Engineer: The target is Darcynin 1, from Actinomycetes.

Target sequence: MSEIQPQPRFTIFVHLTALPAWLALGRPERQQIIAEHVEPLLERHSAVQVRWFDAEAWAAAPSDVLMATTDDPTAWSDLFEGLRDSPLWSVPYFRVDMVLPTVEDGFADYERRTGQRD

Starting minibinder: GEERVKELARRLKDVVKRGGSDEEILDVALQLAEASGEDHLKDLFRQLARRDPKMFLVMVLMFLWNLEAKYGSRVIDEAIDEIYRRIR

Analyst: All structures and binding effects discussed here are inferred by computation, not measured.

Engineer: Classify the effect of the binder mutation Tyr84→Trp on affinity: enhancing, neutral, or detrimental?

Analyst: Strongly detrimental, by prediction. Tyr84, on binder helix 5, rests against the target's Ser77, Asp78 and Glu81 and hydrogen-bonds to Asp78. With tryptophan, no reliable bound arrangement emerges. The bulkier ring lacks the hydroxyl and may fit this spot poorly. The starting design remains the running best.

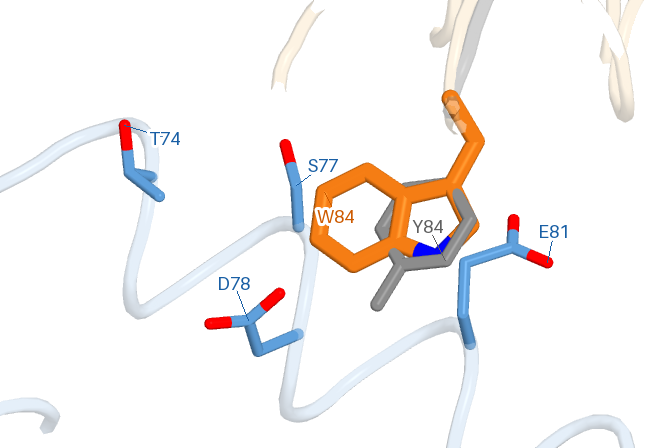
Tyr84→Trp laid onto the earlier pose, with the old side chain gray, the new one orange, and target Thr74, Ser77, Asp78 and Glu81 blue. Here and below, any dashes link polar atoms that lie close in one sampled model; the discussion ignores those that don't recur across predictions.

Engineer: What consequence does Leu61→Tyr have for binding?

Analyst: Predicted binding becomes much stronger. Leucine, on binder helix 4, only grazes target Ser77 and Glu81. Tyrosine lies against both, reaches target Trp76 and Phe80, and hydrogen-bonds to Glu81. A ring with a polar tip seems well suited to this partly aromatic, partly acidic patch. Tyr61 is carried forward.

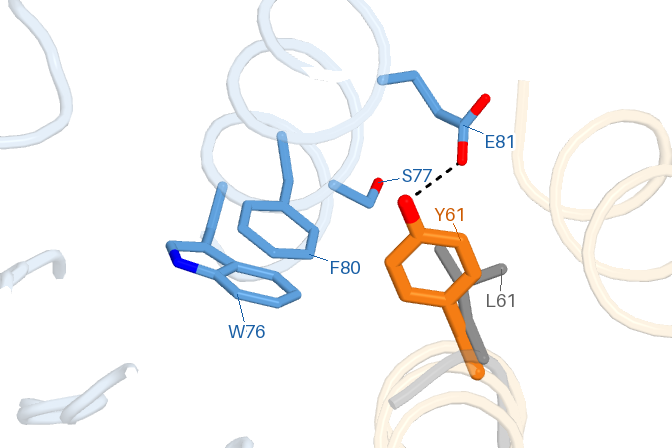
Leu61→Tyr beside target Trp76, Ser77, Phe80 and Glu81.

Engineer: What happens if we go with Leu44→Tyr?

Analyst: Nothing really; modelled binding is roughly unchanged. Neither residue at this helix 3 position keeps steady contact with the target. Binder Tyr61 loses its packing against target Trp76, at no evident cost. Leu44 stays.

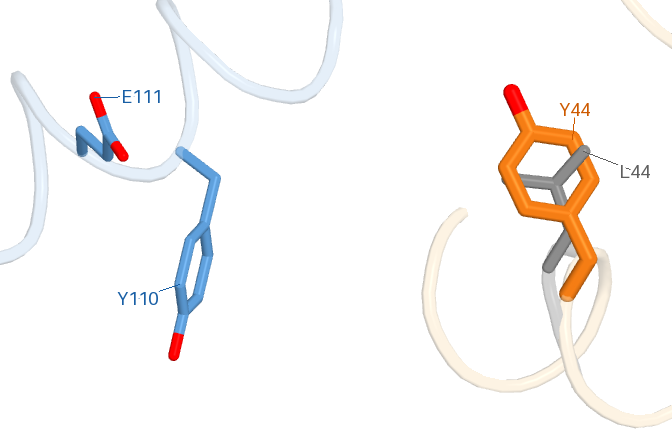
Leu44→Tyr with target Tyr110 and Glu111.

Engineer: Evaluate Tyr61→Arg: better binder, worse binder, or equivalent?

Analyst: A far worse binder, as computed. Arginine forms a salt bridge with target Glu81, but gives up the ring's packing and sits near the target's like-charged Arg84. Binder Lys54 and Ala69 also lose contact with target Thr74 and Asp97, respectively. Pairing charges apparently cannot replace the aromatic fit, so Tyr61 stays.

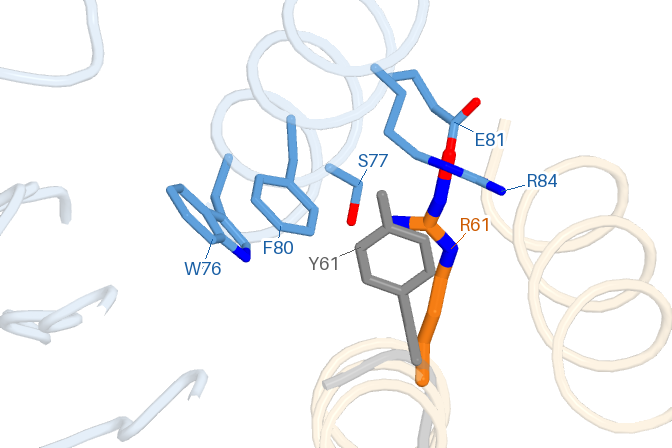
Tyr61→Arg among target Trp76, Ser77, Phe80, Glu81 and Arg84.

Engineer: Would Ala69→Val/Tyr84→Lys tighten or loosen the grip on the target?

Analyst: Loosen it greatly, the prediction says, leaving no convincing complex. Binder Ala69, on helix 4, had touched target Asp97, while Tyr84 had covered target Ser77, Asp78 and Glu81. Valine may crowd its site, and lysine may fail to replace the ring, but this round cannot separate the two. Neither is kept.

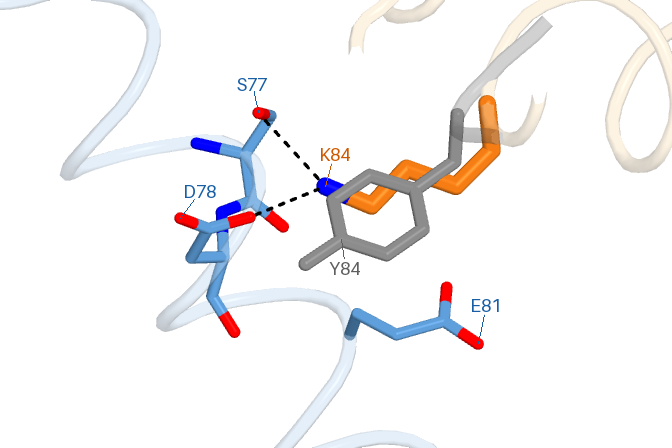
Tyr84→Lys with target Ser77, Asp78 and Glu81.

Engineer: Is Met55→Leu enhancing, neutral, or detrimental?

Analyst: Enhancing for predicted affinity. Both side chains sit on helix 4 against target Phe10 and Pro73, so the contacts alone don't explain the gain. Leucine is less flexible and may give up less freedom on binding. Leu55 joins the running best.

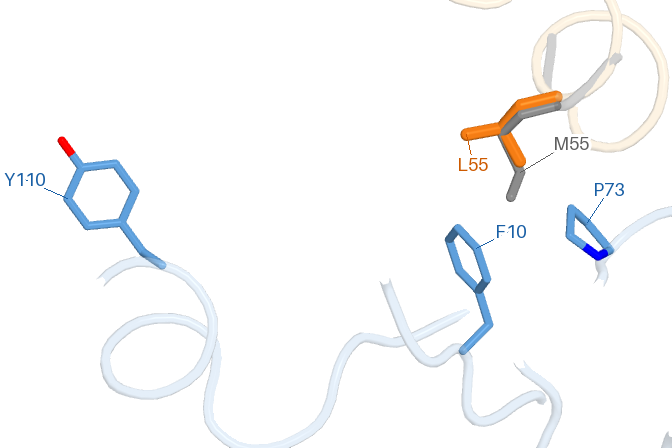
Met55→Leu near target Phe10, Pro73 and Tyr110.

Engineer: What does Lys54→Thr do to binding?

Analyst: It is expected to become much weaker. Lys54, on binder helix 4, leans on target Thr74, and the threonine variant cannot be placed with confidence. A short, beta-branched side chain might lose that reach or unsettle the helix. Lys54 is retained.

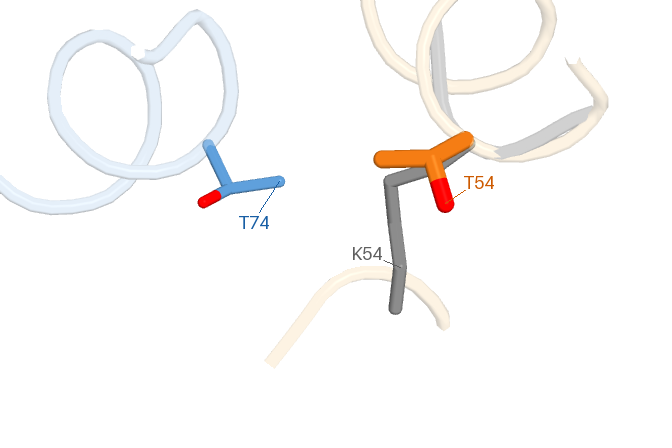
Lys54→Thr laid onto the earlier pose, beside target Thr74.

Engineer: What happens with Asp77→Asn/Ile80→Gln?

Analyst: Computed binding gets weaker. Both helix 5 residues engage target Arg84: Asp77 through a salt bridge and a backbone hydrogen bond, Ile80 through packing. Asn77 hardly reaches it, and Gln80 offers a hydrogen bond in place of packing. That seems a poor exchange, though either mutation could be responsible. Both are dropped.

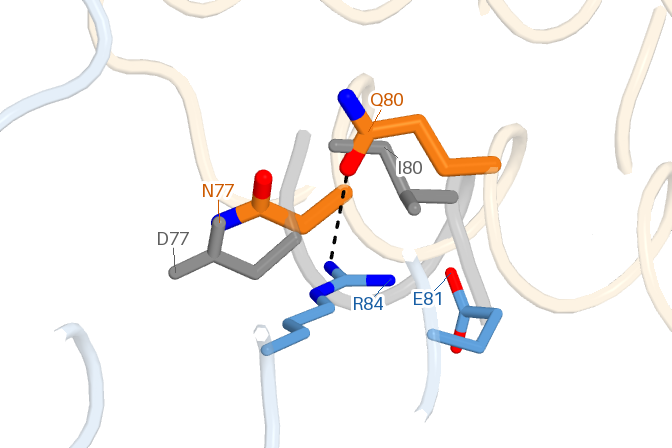
Asp77→Asn/Ile80→Gln with target Glu81 and Arg84.

Engineer: Does Gln47→Asp give a better, worse, or equivalent binder?

Analyst: Equivalent, by prediction. This helix 3 position has no lasting target contact before or after, which probably explains why the added charge matters little. Gln47 remains.

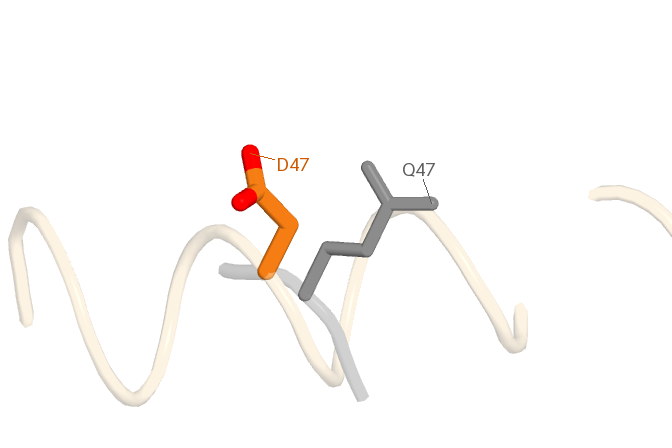
Gln47→Asp, with no target residue close enough to draw.

Engineer: Would Ala69→Met tighten or loosen the grip?

Analyst: Loosen it considerably, as modelled. Methionine keeps alanine's contact with target Asp97 and adds target Val96, but binder Trp65 loses its packing against target Val96 and Val99. The longer side chain may displace its neighbour one helical turn away. Ala69 stays.

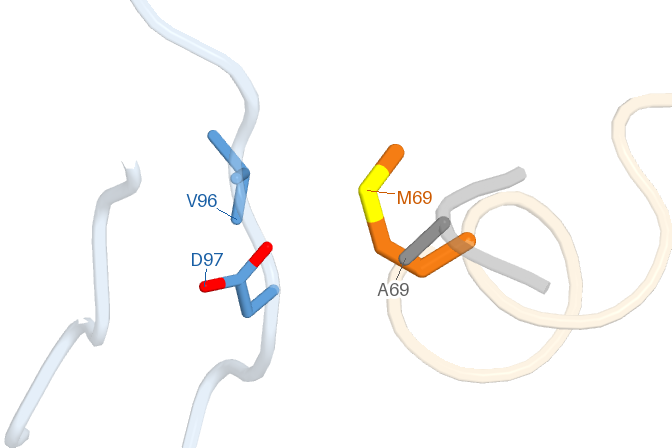
Ala69→Met beside target Val96 and Asp97.

Engineer: How would you classify Trp65→Lys?

Analyst: Highly detrimental to predicted affinity. Trp65, on binder helix 4, nestles among target Phe80, Arg84, Trp89, Val96 and Val99. Lysine yields no dependable binding mode, plausibly because it brings a positive charge into a largely hydrophobic site beside an arginine. The running best is unchanged.

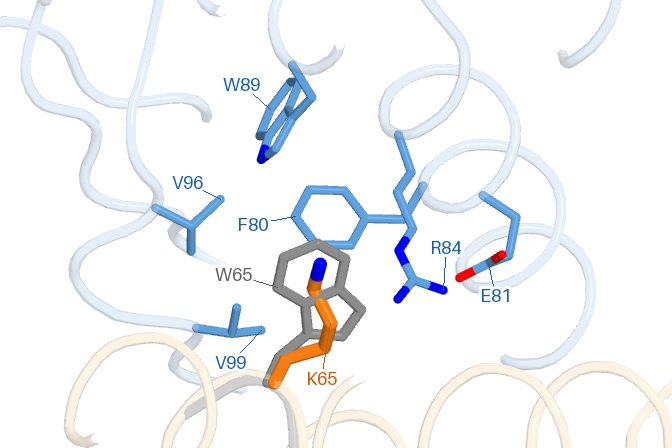
Trp65→Lys laid onto the earlier pose, among target Phe80, Arg84, Trp89, Val96 and Val99.

Engineer: What consequence does Met62→Ile have?

Analyst: Modelled binding becomes stronger. Methionine, on helix 4, touches target Ile12, Trp76, Val99 and Pro101. Isoleucine keeps all but Ile12, and binder Trp65 loses target Val99. Those losses don't account for an improvement; perhaps the stiffer, compact side chain fits more neatly. Ile62 is carried forward.

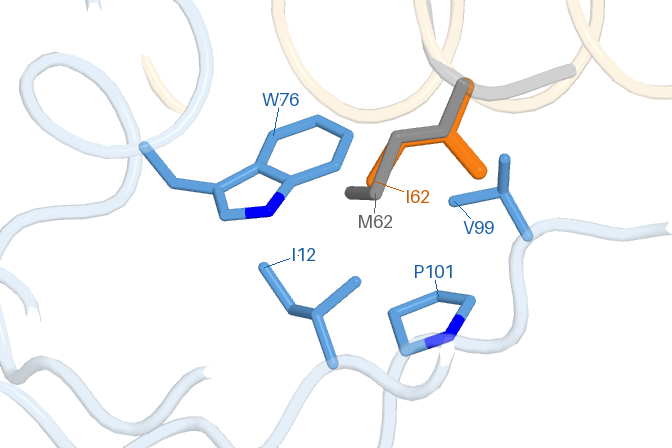
Met62→Ile with target Ile12, Trp76, Val99 and Pro101.

Engineer: With Ile62 in place, what happens if we go with Trp65→Lys?

Analyst: Predicted binding again gets much weaker. Tryptophan now rests against target Phe80, Arg84 and Val96, and replacing it still leaves no credible complex. The site appears no more tolerant of lysine than before, so the mutation is set aside.

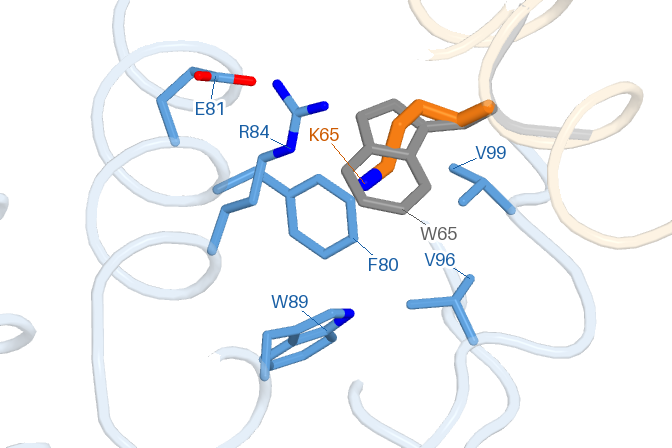
Trp65→Lys overlaid on the earlier pose, with target Phe80, Glu81, Arg84, Trp89, Val96 and Val99.

Engineer: Evaluate Gln47→Asp on this running best: better, worse, or equivalent?

Analyst: About equivalent once more, as computed. Neither glutamine nor aspartate engages the target steadily, and Gln47 is kept.

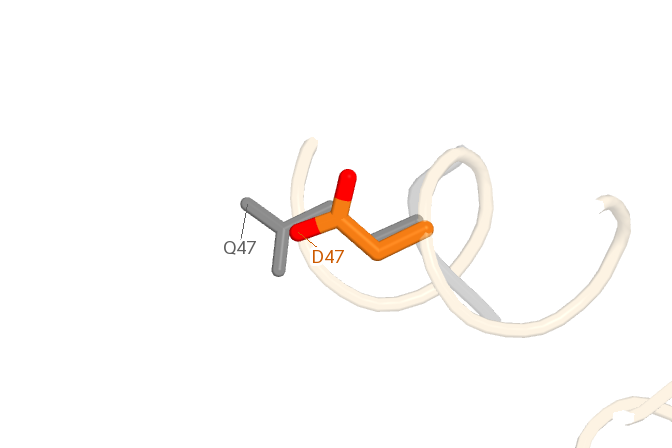
Gln47→Asp, with no target residue within drawing range.

Engineer: Would Tyr61→Ser/Ala69→His tighten or loosen the grip?

Analyst: It is expected to loosen sharply. Ser61 merely brushes target Ser77, giving up tyrosine's packing and hydrogen bond. His69 still touches target Asp97 and adds hydrogen bonds to the backbone of target Val96 and Asp97.

Elsewhere, binder Ile87 gains contact with target Ser77, and target Glu81 pairs with binder Arg88 and no longer sits near binder Asp81. However, binder Asn66 stops packing against target Val99, and binder Tyr84 loses its hydrogen bond to target Asp78. Both removing the ring and enlarging position 69 could hurt, as earlier rounds suggest. Neither mutation is kept.

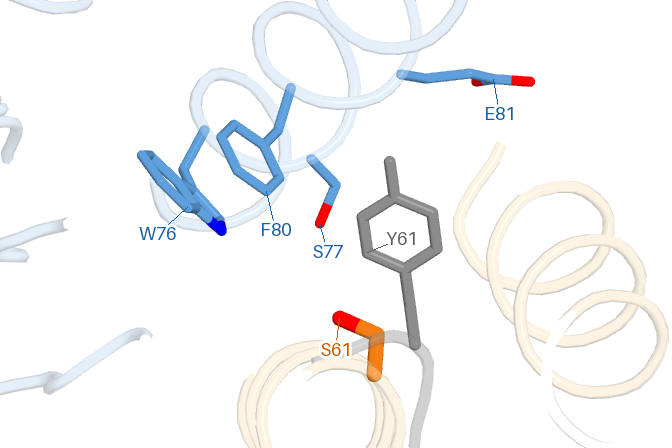
Tyr61→Ser beside target Trp76, Ser77, Phe80 and Glu81.

Engineer: Classify Trp65→Leu/Asp81→Arg: enhancing, neutral, or detrimental?

Analyst: Enhancing, by prediction. Leu65 keeps contact with target Phe80 and Arg84 and trades Val96 for Trp76 and Val99. On binder helix 5, Asp81 had paired with target Arg84 while lying near the like-charged Glu81. Arg81 instead forms salt bridges with target Glu81 and Asp85, though it is close to the positive Arg84.

Binder Tyr61 also gains a hydrogen bond to the backbone of target Glu81, while binder Asp77 loses its backbone hydrogen bond to target Arg84. The benefit could come from packing, charge matching or both. The pair is carried forward.

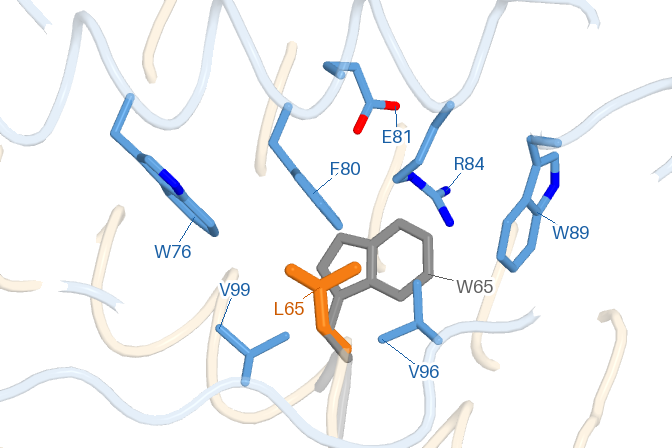
Trp65→Leu among target Trp76, Phe80, Arg84, Val96 and Val99.

Engineer: Which design ranks best overall?

Analyst: The one carrying Met55→Leu/Leu61→Tyr/Met62→Ile/Trp65→Leu/Asp81→Arg, which is predicted to bind far better than the start.

Final sequence: GEERVKELARRLKDVVKRGGSDEEILDVALQLAEASGEDHLKDLFRQLARRDPKLFLVMVYIFLLNLEAKYGSRVIDEAIREIYRRIR

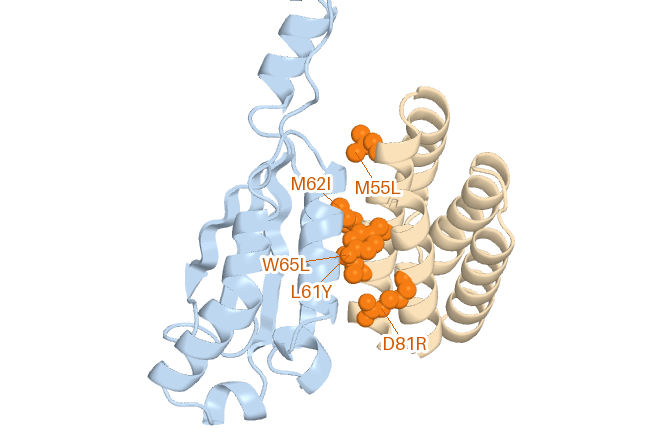
The whole final complex, with the target pale blue, the binder pale orange, and side chains that differ from the start as orange spheres.

Engineer: What does this target want from a binder?

Analyst: The predictions favor a mostly hydrophobic face on binder helix 4. Leu55, Val58 and Met59 cover the area around target Phe10 and Pro73, while Ile62 and Leu65 meet target Trp76 and Val99. The clearest single gain is tyrosine at 61, which combines aromatic packing with hydrogen bonding to target Glu81. At the edges of this face, they favor keeping lysine at 54 and a small alanine at 69.

On helix 5, they favor polar partners: binder Asp77 for target Arg84, binder Tyr84 for target Asp78, and binder Arg81 for target Glu81 and Asp85. The evidence for Asp77, Arg81 and Leu65 comes only from paired mutations.

The changes tried at binder positions 44 and 47 make little predicted difference. The predictions argue against threonine at 54, arginine at 61, lysine at 65, extra bulk at 69, tryptophan at 84, and giving up both the salt bridge and the packing at 77 and 80.